Engineer: The target is a DNA-binding MarR family transcriptional regulator from Desulfobotulus, and the binder is a 115-residue nanobody.

Target sequence: MPSYQNFIVFLLAKANQKAQGVLKRYLKPYGLTPVQGLVLEALYNEATLTAGEIGKRLLLDNATVSGVLERLSEAGWIHKTGDTEDRRVIRVSLTRMAMDHQKMLHGDREKVSQEILAPFSHEERIILKRLLRDLYLENDR

Starting nanobody: QVQLQESGGGLVQAGGSLRLSCAVSGITISDYNMYWYRQAPGKQRELVAIINKDGDTKYADSAKGRFTISRDNTKNTVYLQMDNLKPEDTAVYYCNARQADANYWGQGTQVTVSS

A model of the two together, with the target as the first chain:
């Protein structure tokens, strides 16, 4: 194995590329991208959020959130509502179609996890998730 | 008024095939995601197949490899081709159209698979 293939940045990049590819395949029948799926997951967890709250929950910048919300609204997954007098506050809620797909999308998220993690034992999966969380957090607890 | 009319059900022997049709009026299906569901006696309704407005498909595990959903937007019709049928496929099959808050159901067509 070439030494650059043991480099942590290479390993993370290739692992992420594989994970994103699996998620994209599972989401394609819904017309959703991975980031769109992530926004829906946040809304399934909290019934209504502002665009700003979505960005904070998901560590996404305002331009990304705005573009994702526009496409989700156009595709019939969310309603953008809010103060008609103050465009700076946009509240986001799920459409009936989106709510009806919650169970299906949750099941697909589990299948995505199982496919990505298939090579690993139960104990290895726990350790991997912990190490990955520790890696991306700015302040280790 | 929006109507979804299923047809093509019936009695078939195990290993046989049926093609279900769902003729739609009152909406243009090109703007809708289309679904087939089924419900066996005493069981909850379950998803069988999805075809989104772009033509991408998804199948329940029980249907993969045996069933094919398709759409013909010019005829405003959705199809479910069912091959290698098994007795456990016996159910009422429903067509469903969804977009945003709109949710339209057909009346269903009975499929019965005998051994």

Which site are we looking at?

Analyst: A mostly helical surface, taking in target residues around Tyr26 to Gly31, Ser73 to Trp77, and Arg96 to Lys111. Numbering is sequential along each chain and follows no antibody scheme. All structures and outcomes here are computed, not measured. Each design is compared with the baseline, the best design so far.

Engineer: Does binding get worse or better with N52Q, in CDR2?

Analyst: Worse, the prediction says. Glutamine keeps the amide and extends it by one carbon. Neither this design nor the start has a reliable pose, so contacts cannot explain the loss.

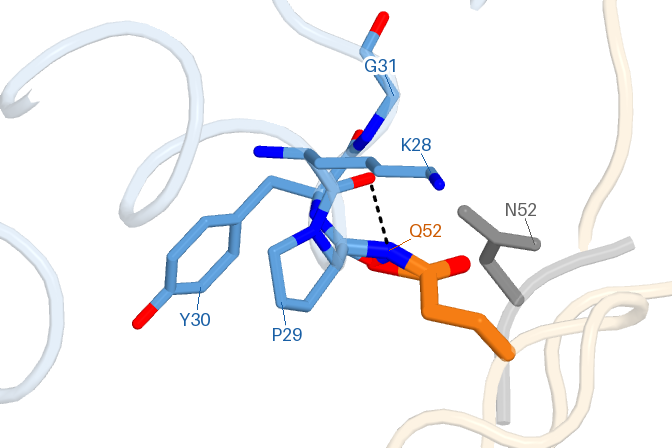
N52Q is shown with the old side chain in gray, the new one in orange, and target Lys28, Pro29, Tyr30 and Gly31 in blue. Only one of the repeated predictions is pictured each time, with dashes for its possible hydrogen bonds; a bond that most other predictions lack is treated as absent in the text.

Engineer: How would you class N52W: stronger binder, weaker binder or no change?

Analyst: A weaker binder, as modelled. The pose is still uncertain. Two larger side chains have now lost to asparagine, which hints that size or shape matters here.

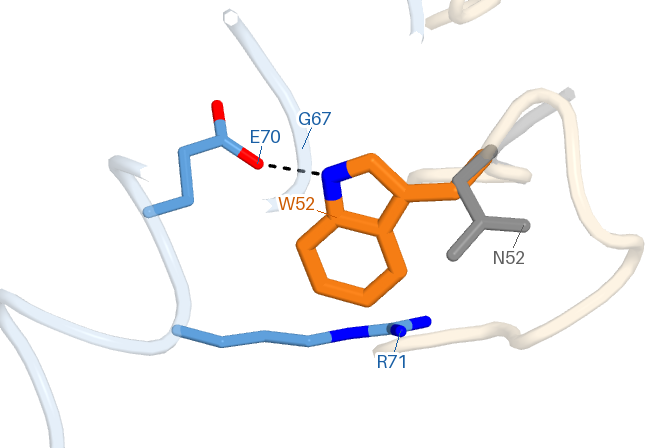
N52W is shown near target Gly67, Glu70 and Arg71, with the old binder laid onto the new pose.

Engineer: What's the binding outcome of D56K, also in CDR2?

Analyst: A predicted reduction. A short acid becomes a long, positively charged side chain. The charge reversal may be unwelcome, but there is no dependable pose to check that against.

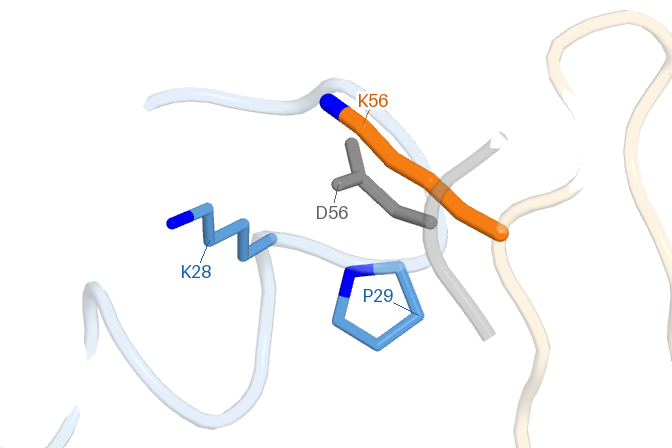
D56K is shown with target Lys28 and Pro29.

Engineer: Do R98K and D101Y, together in CDR3, weaken or strengthen the grip?

Analyst: They are expected to weaken it. Lysine keeps arginine's charge with fewer hydrogen-bonding options, while tyrosine puts a ring in place of an acid. With both changed and the pose unresolved, neither can be singled out. The start remains the baseline.

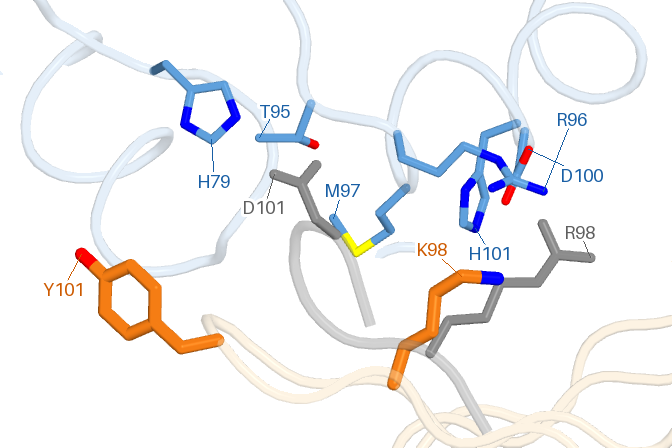
R98K and D101Y are shown with target His79, Thr95, Arg96, Met97, Asp100 and His101.

Engineer: Would D31N, in CDR1, bind any differently from the baseline?

Analyst: Yes, more strongly in the prediction, and it is carried forward. The nanobody now has a credible pose, although its Asn31 makes no consistent contact with the target. The replacement removes a negative charge while nearly preserving shape, so the benefit may come indirectly, through electrostatics or loop conformation.

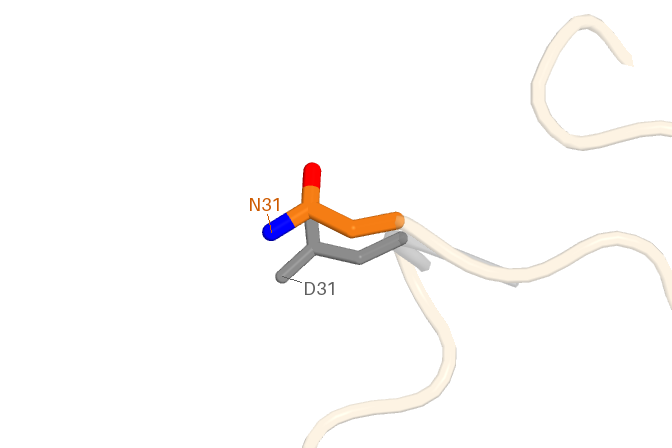
D31N is shown with no target residue close enough to draw.

Engineer: Is binding enhanced by A100G, in CDR3?

Analyst: Yes, predicted binding is greatly enhanced, and this becomes the baseline. The binder's Ala100 rests against target Gly76 and forms a backbone-to-backbone hydrogen bond with target Met97, whereas Gly100 only grazes target Glu74 and Ala75. Binder Asn52 also stops packing against target Pro29. Those losses don't explain the gain. Glycine allows backbone angles that alanine disfavors, so it may let the loop settle more comfortably.

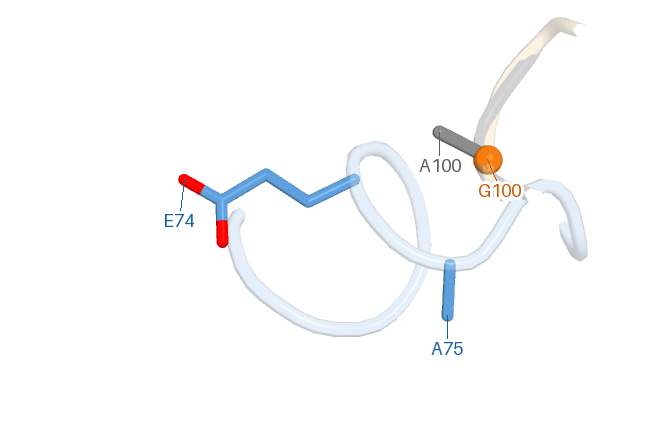
A100G is shown near target Glu74 and Ala75, with the old binder laid onto the new pose.

Engineer: Does N33F, in CDR1, make binding worse or better?

Analyst: Better, by the prediction, so it joins the baseline. Asn33 has no lasting contact with the target, while Phe33 lies against target Tyr30 and Gly31. A ring plausibly suits that spot, with an aromatic neighbor and a glycine that leaves its backbone accessible. Meanwhile, binder Asn52 regains its packing against target Pro29 and loses a hydrogen bond to that residue's backbone.

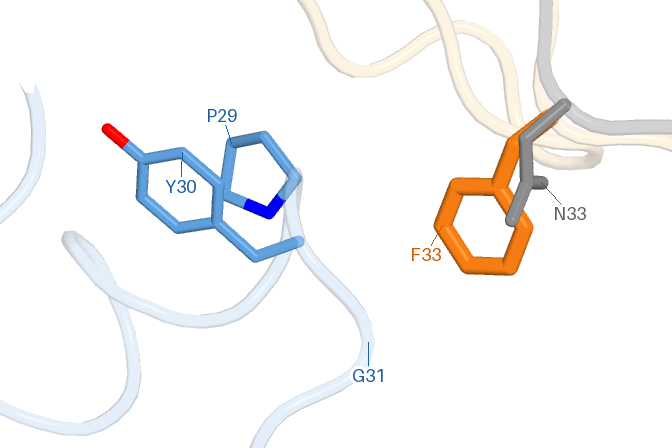
N33F is shown with target Pro29, Tyr30 and Gly31.

Engineer: Where does F33M fall: stronger, weaker or no change?

Analyst: No real change is predicted, and Phe33 stays. Methionine keeps the contact with target Tyr30 but gives up target Gly31. That suggests nonpolar contact with the tyrosine is the useful part, and a flexible chain can supply it about as well as a ring.

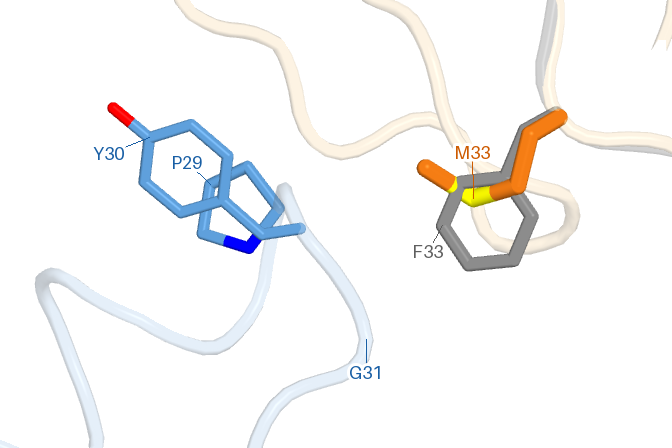
F33M is shown beside target Pro29, Tyr30 and Gly31.

Engineer: What comes of D101T and A102T together, in CDR3?

Analyst: A computed improvement, and both are kept. The binder's Asp101 just brushes target Glu74, and Thr101 is in similarly light contact with target Ser73, Glu74 and Gly76. Binder position 102 has no stable contact before or after. Removing an acid beside a glutamate could ease repulsion, but neither replacement is tried alone, so the credit belongs to the pair.

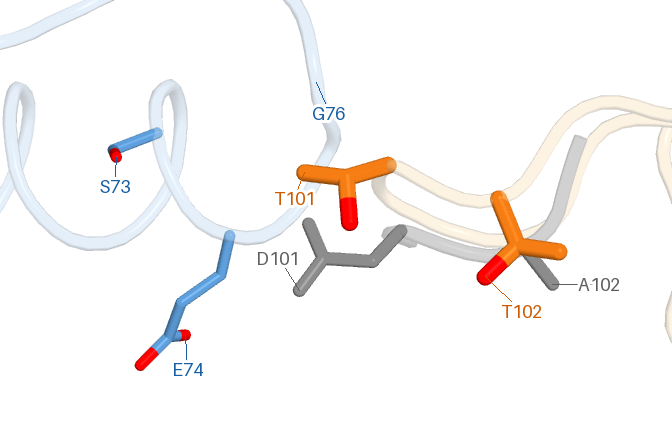
D101T and A102T are shown with target Ser73, Glu74 and Gly76.

Engineer: Does Y35I, in CDR1, loosen or tighten the grip?

Analyst: Neither, the modelled grip is essentially unchanged, so Tyr35 stays. Its ring sits against target His101, while the shorter isoleucine finds no regular partner. Binder Tyr37 also loses its hydrogen bond to target Asp100, and binder Ile50 its packing against target Met104. The contacts don't show why these losses cost so little.

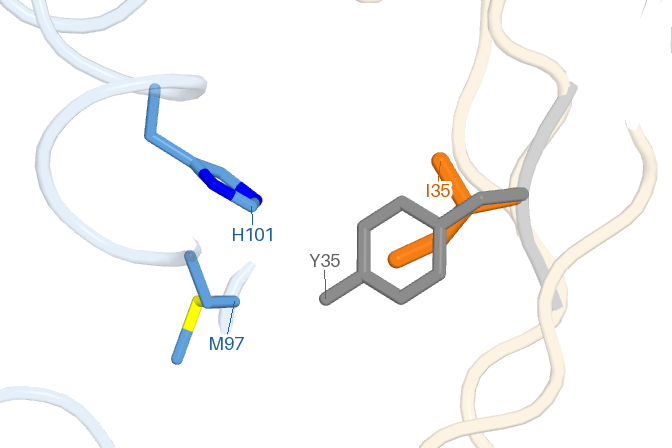
Y35I is shown with target Met97 and His101.

Engineer: Would R98M, in CDR3, change how well the nanobody binds?

Analyst: No, it is predicted to bind much as the baseline does, and Arg98 is retained. Arginine hydrogen-bonds to the backbone of target Ala75 and leans on target Met97. Methionine keeps only the packing, so the charge and hydrogen bond appear dispensable when a long nonpolar chain fills the space.

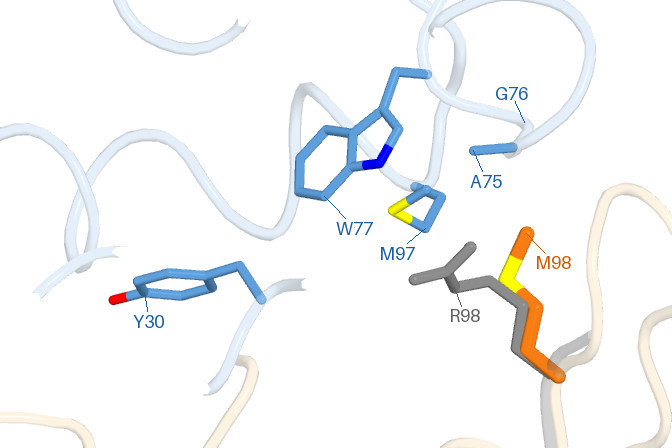
R98M is shown with target Tyr30, Ala75, Gly76, Trp77 and Met97.

Engineer: Is binding enhanced by Y35R in CDR1 combined with Y59F in CDR2?

Analyst: No, predicted binding is sharply diminished, and the pair is dropped. Binder Arg35 still lies against target His101 and even adds a hydrogen bond to it. Binder Phe59 skims target Met104, just as the tyrosine does. The contacts alone don't account for the fall. Partly burying a positive charge may cost more than the new bond repays, but the hydroxyl lost at position 59 could also contribute.

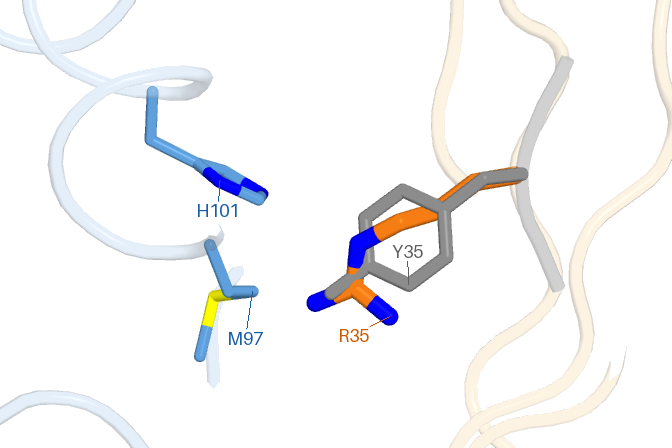
Y35R is shown with target Met97 and His101.

Engineer: Is binding worse or better with Y59R alone?

Analyst: Most likely neither, going by the prediction, so Tyr59 stays. Either side chain makes only glancing contact with target Met104. This tolerance points toward Y35R as the cause of the previous loss, though it doesn't isolate it.

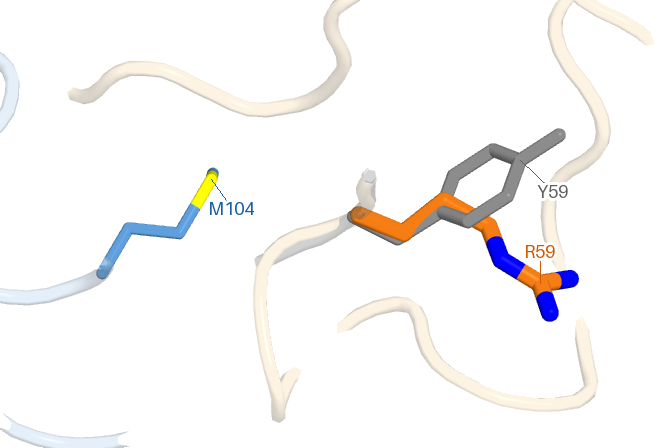
Y59R is shown with target Met104.

Engineer: Is T101N, in CDR3, a stronger binder, a weaker one or no different?

Analyst: No different, as computed. Binder Asn101 forms a hydrogen bond to the backbone of target Ser73, in place of threonine's faint contacts with target Ser73, Glu74 and Gly76. Such a bond may merely replace one with water, yielding little. Thr101 stays.

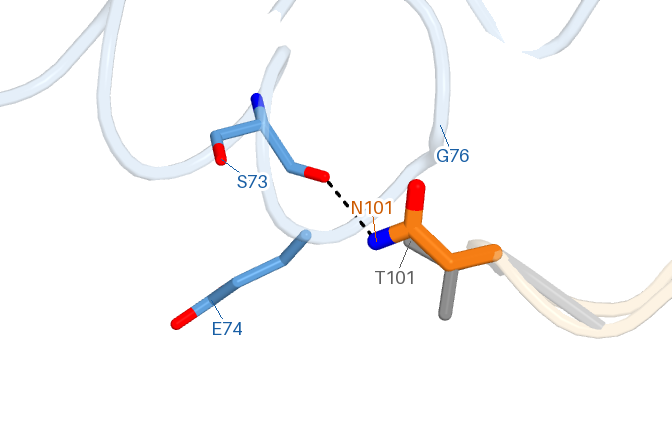
T101N is shown with target Ser73, Glu74 and Gly76.

Engineer: And what's the outcome of T101A?

Analyst: No meaningful shift in predicted binding, and the baseline holds. Binder Ala101 lightly touches target Glu74, Ala75 and Gly76. Since threonine, asparagine and alanine fare alike, threonine's hydroxyl seems unimportant. If this position contributed to the earlier paired gain, losing the aspartate is the likelier reason.

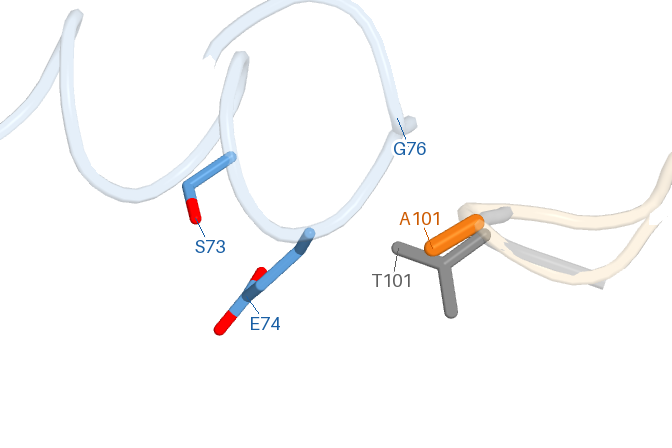
T101A is shown beside target Ser73, Glu74 and Gly76.

Engineer: Does N52T, in CDR2, weaken or strengthen the hold on the target?

Analyst: It weakens the predicted hold considerably, so Asn52 stays. In the baseline, this asparagine hydrogen-bonds to the backbone of target Lys28 and sits against target Pro29. Threonine keeps the packing but loses the bond, and binder Lys58 also loses its hydrogen bond to the backbone of target Tyr26. Asparagine probably has the reach and geometry to anchor this loop. That fits the losses with glutamine and tryptophan too, although those come from a design without a settled pose.

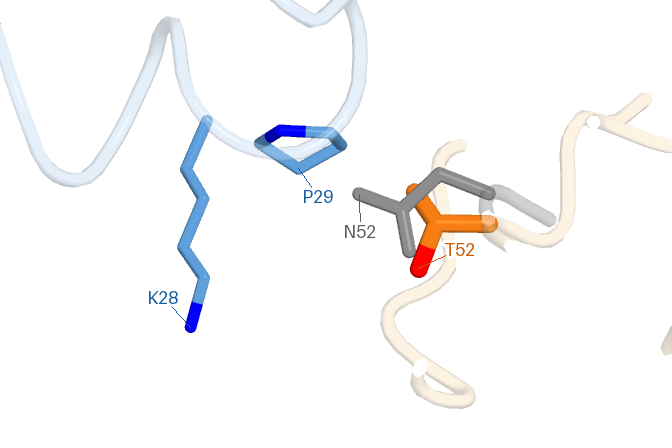
N52T is shown with target Lys28 and Pro29.

Engineer: Would D56L, in the same loop, bind any differently from the baseline?

Analyst: No, essentially no differently in the prediction, and Asp56 is kept. Aspartate lies against target Lys28 and Pro29 and forms a salt bridge with that lysine. Leucine preserves the packing without the bridge, while binder Asn52 gains a hydrogen bond to the backbone of target Pro29, which may compensate. The earlier loss with D56K could reflect repulsion from target Lys28, which a neutral leucine would escape.

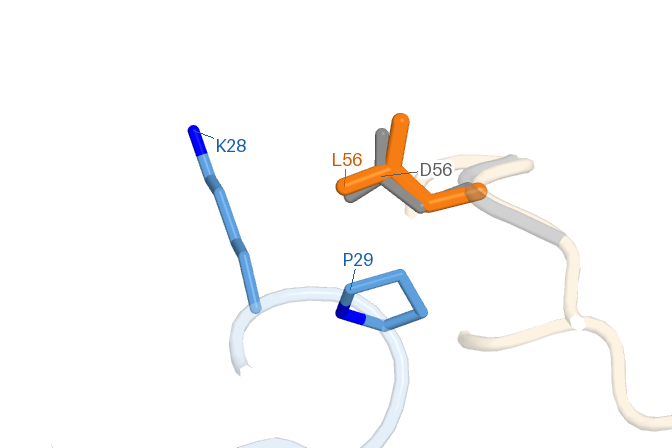
D56L is shown beside target Lys28 and Pro29.

Engineer: Which design is best overall?

Analyst: The one carrying D31N, N33F, A100G, D101T and A102T. It is predicted to bind far better than the start, with a confidently modelled interface.

Final nanobody: QVQLQESGGGLVQAGGSLRLSCAVSGITISNYFMYWYRQAPGKQRELVAIINKDGDTKYADSAKGRFTISRDNTKNTVYLQMDNLKPEDTAVYYCNARQGTTNYWGQGTQVTVSS

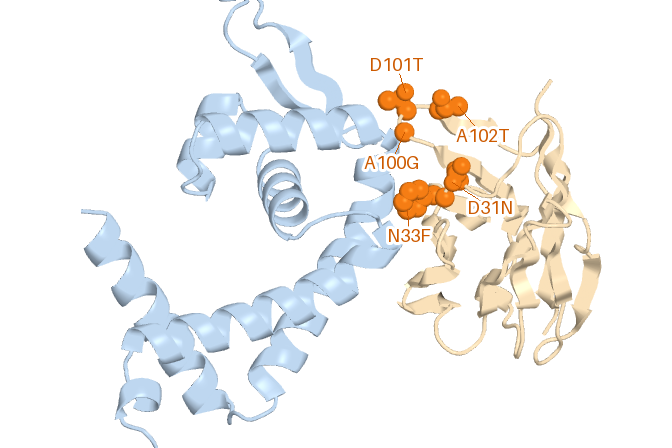
The final complex is shown with the target in pale blue, the binder in pale orange, and side chains that differ from the start as orange spheres.

Engineer: So what does this target want from a binder?

Analyst: The predictions favor a CDR2 fitted against the target's Tyr26 to Tyr30 stretch. Binder Asn52 is the clearest preference, with its hydrogen bond to the target backbone. Binder Lys58 also bonds to that backbone and forms a salt bridge with target Asp108, while binder Ile50 lies against target Tyr30 and Met104.

The modelled framework takes part too. Binder Tyr37 and Arg45 engage target Asp100, binder Leu47 covers target His101 and Met104, and binder Asp61 pairs with target Lys111. Like charges also sit close together, with binder Arg45 near target Arg96 and binder Lys64 near target Lys111. None of these framework residues is varied, nor are Ile50 and Lys58, so their importance is uncertain.

Elsewhere on the binder, the predictions favor phenylalanine or methionine at 33 against target Tyr30, asparagine over aspartate at 31, and especially glycine over alanine at 100. They accept a small neutral residue at 101 alongside Thr102, arginine or methionine at 98, aspartate or leucine at 56, tyrosine or isoleucine at 35, and tyrosine or arginine at 59. They argue against replacing Asn52, against lysine at 56 and, less certainly, against arginine at 35.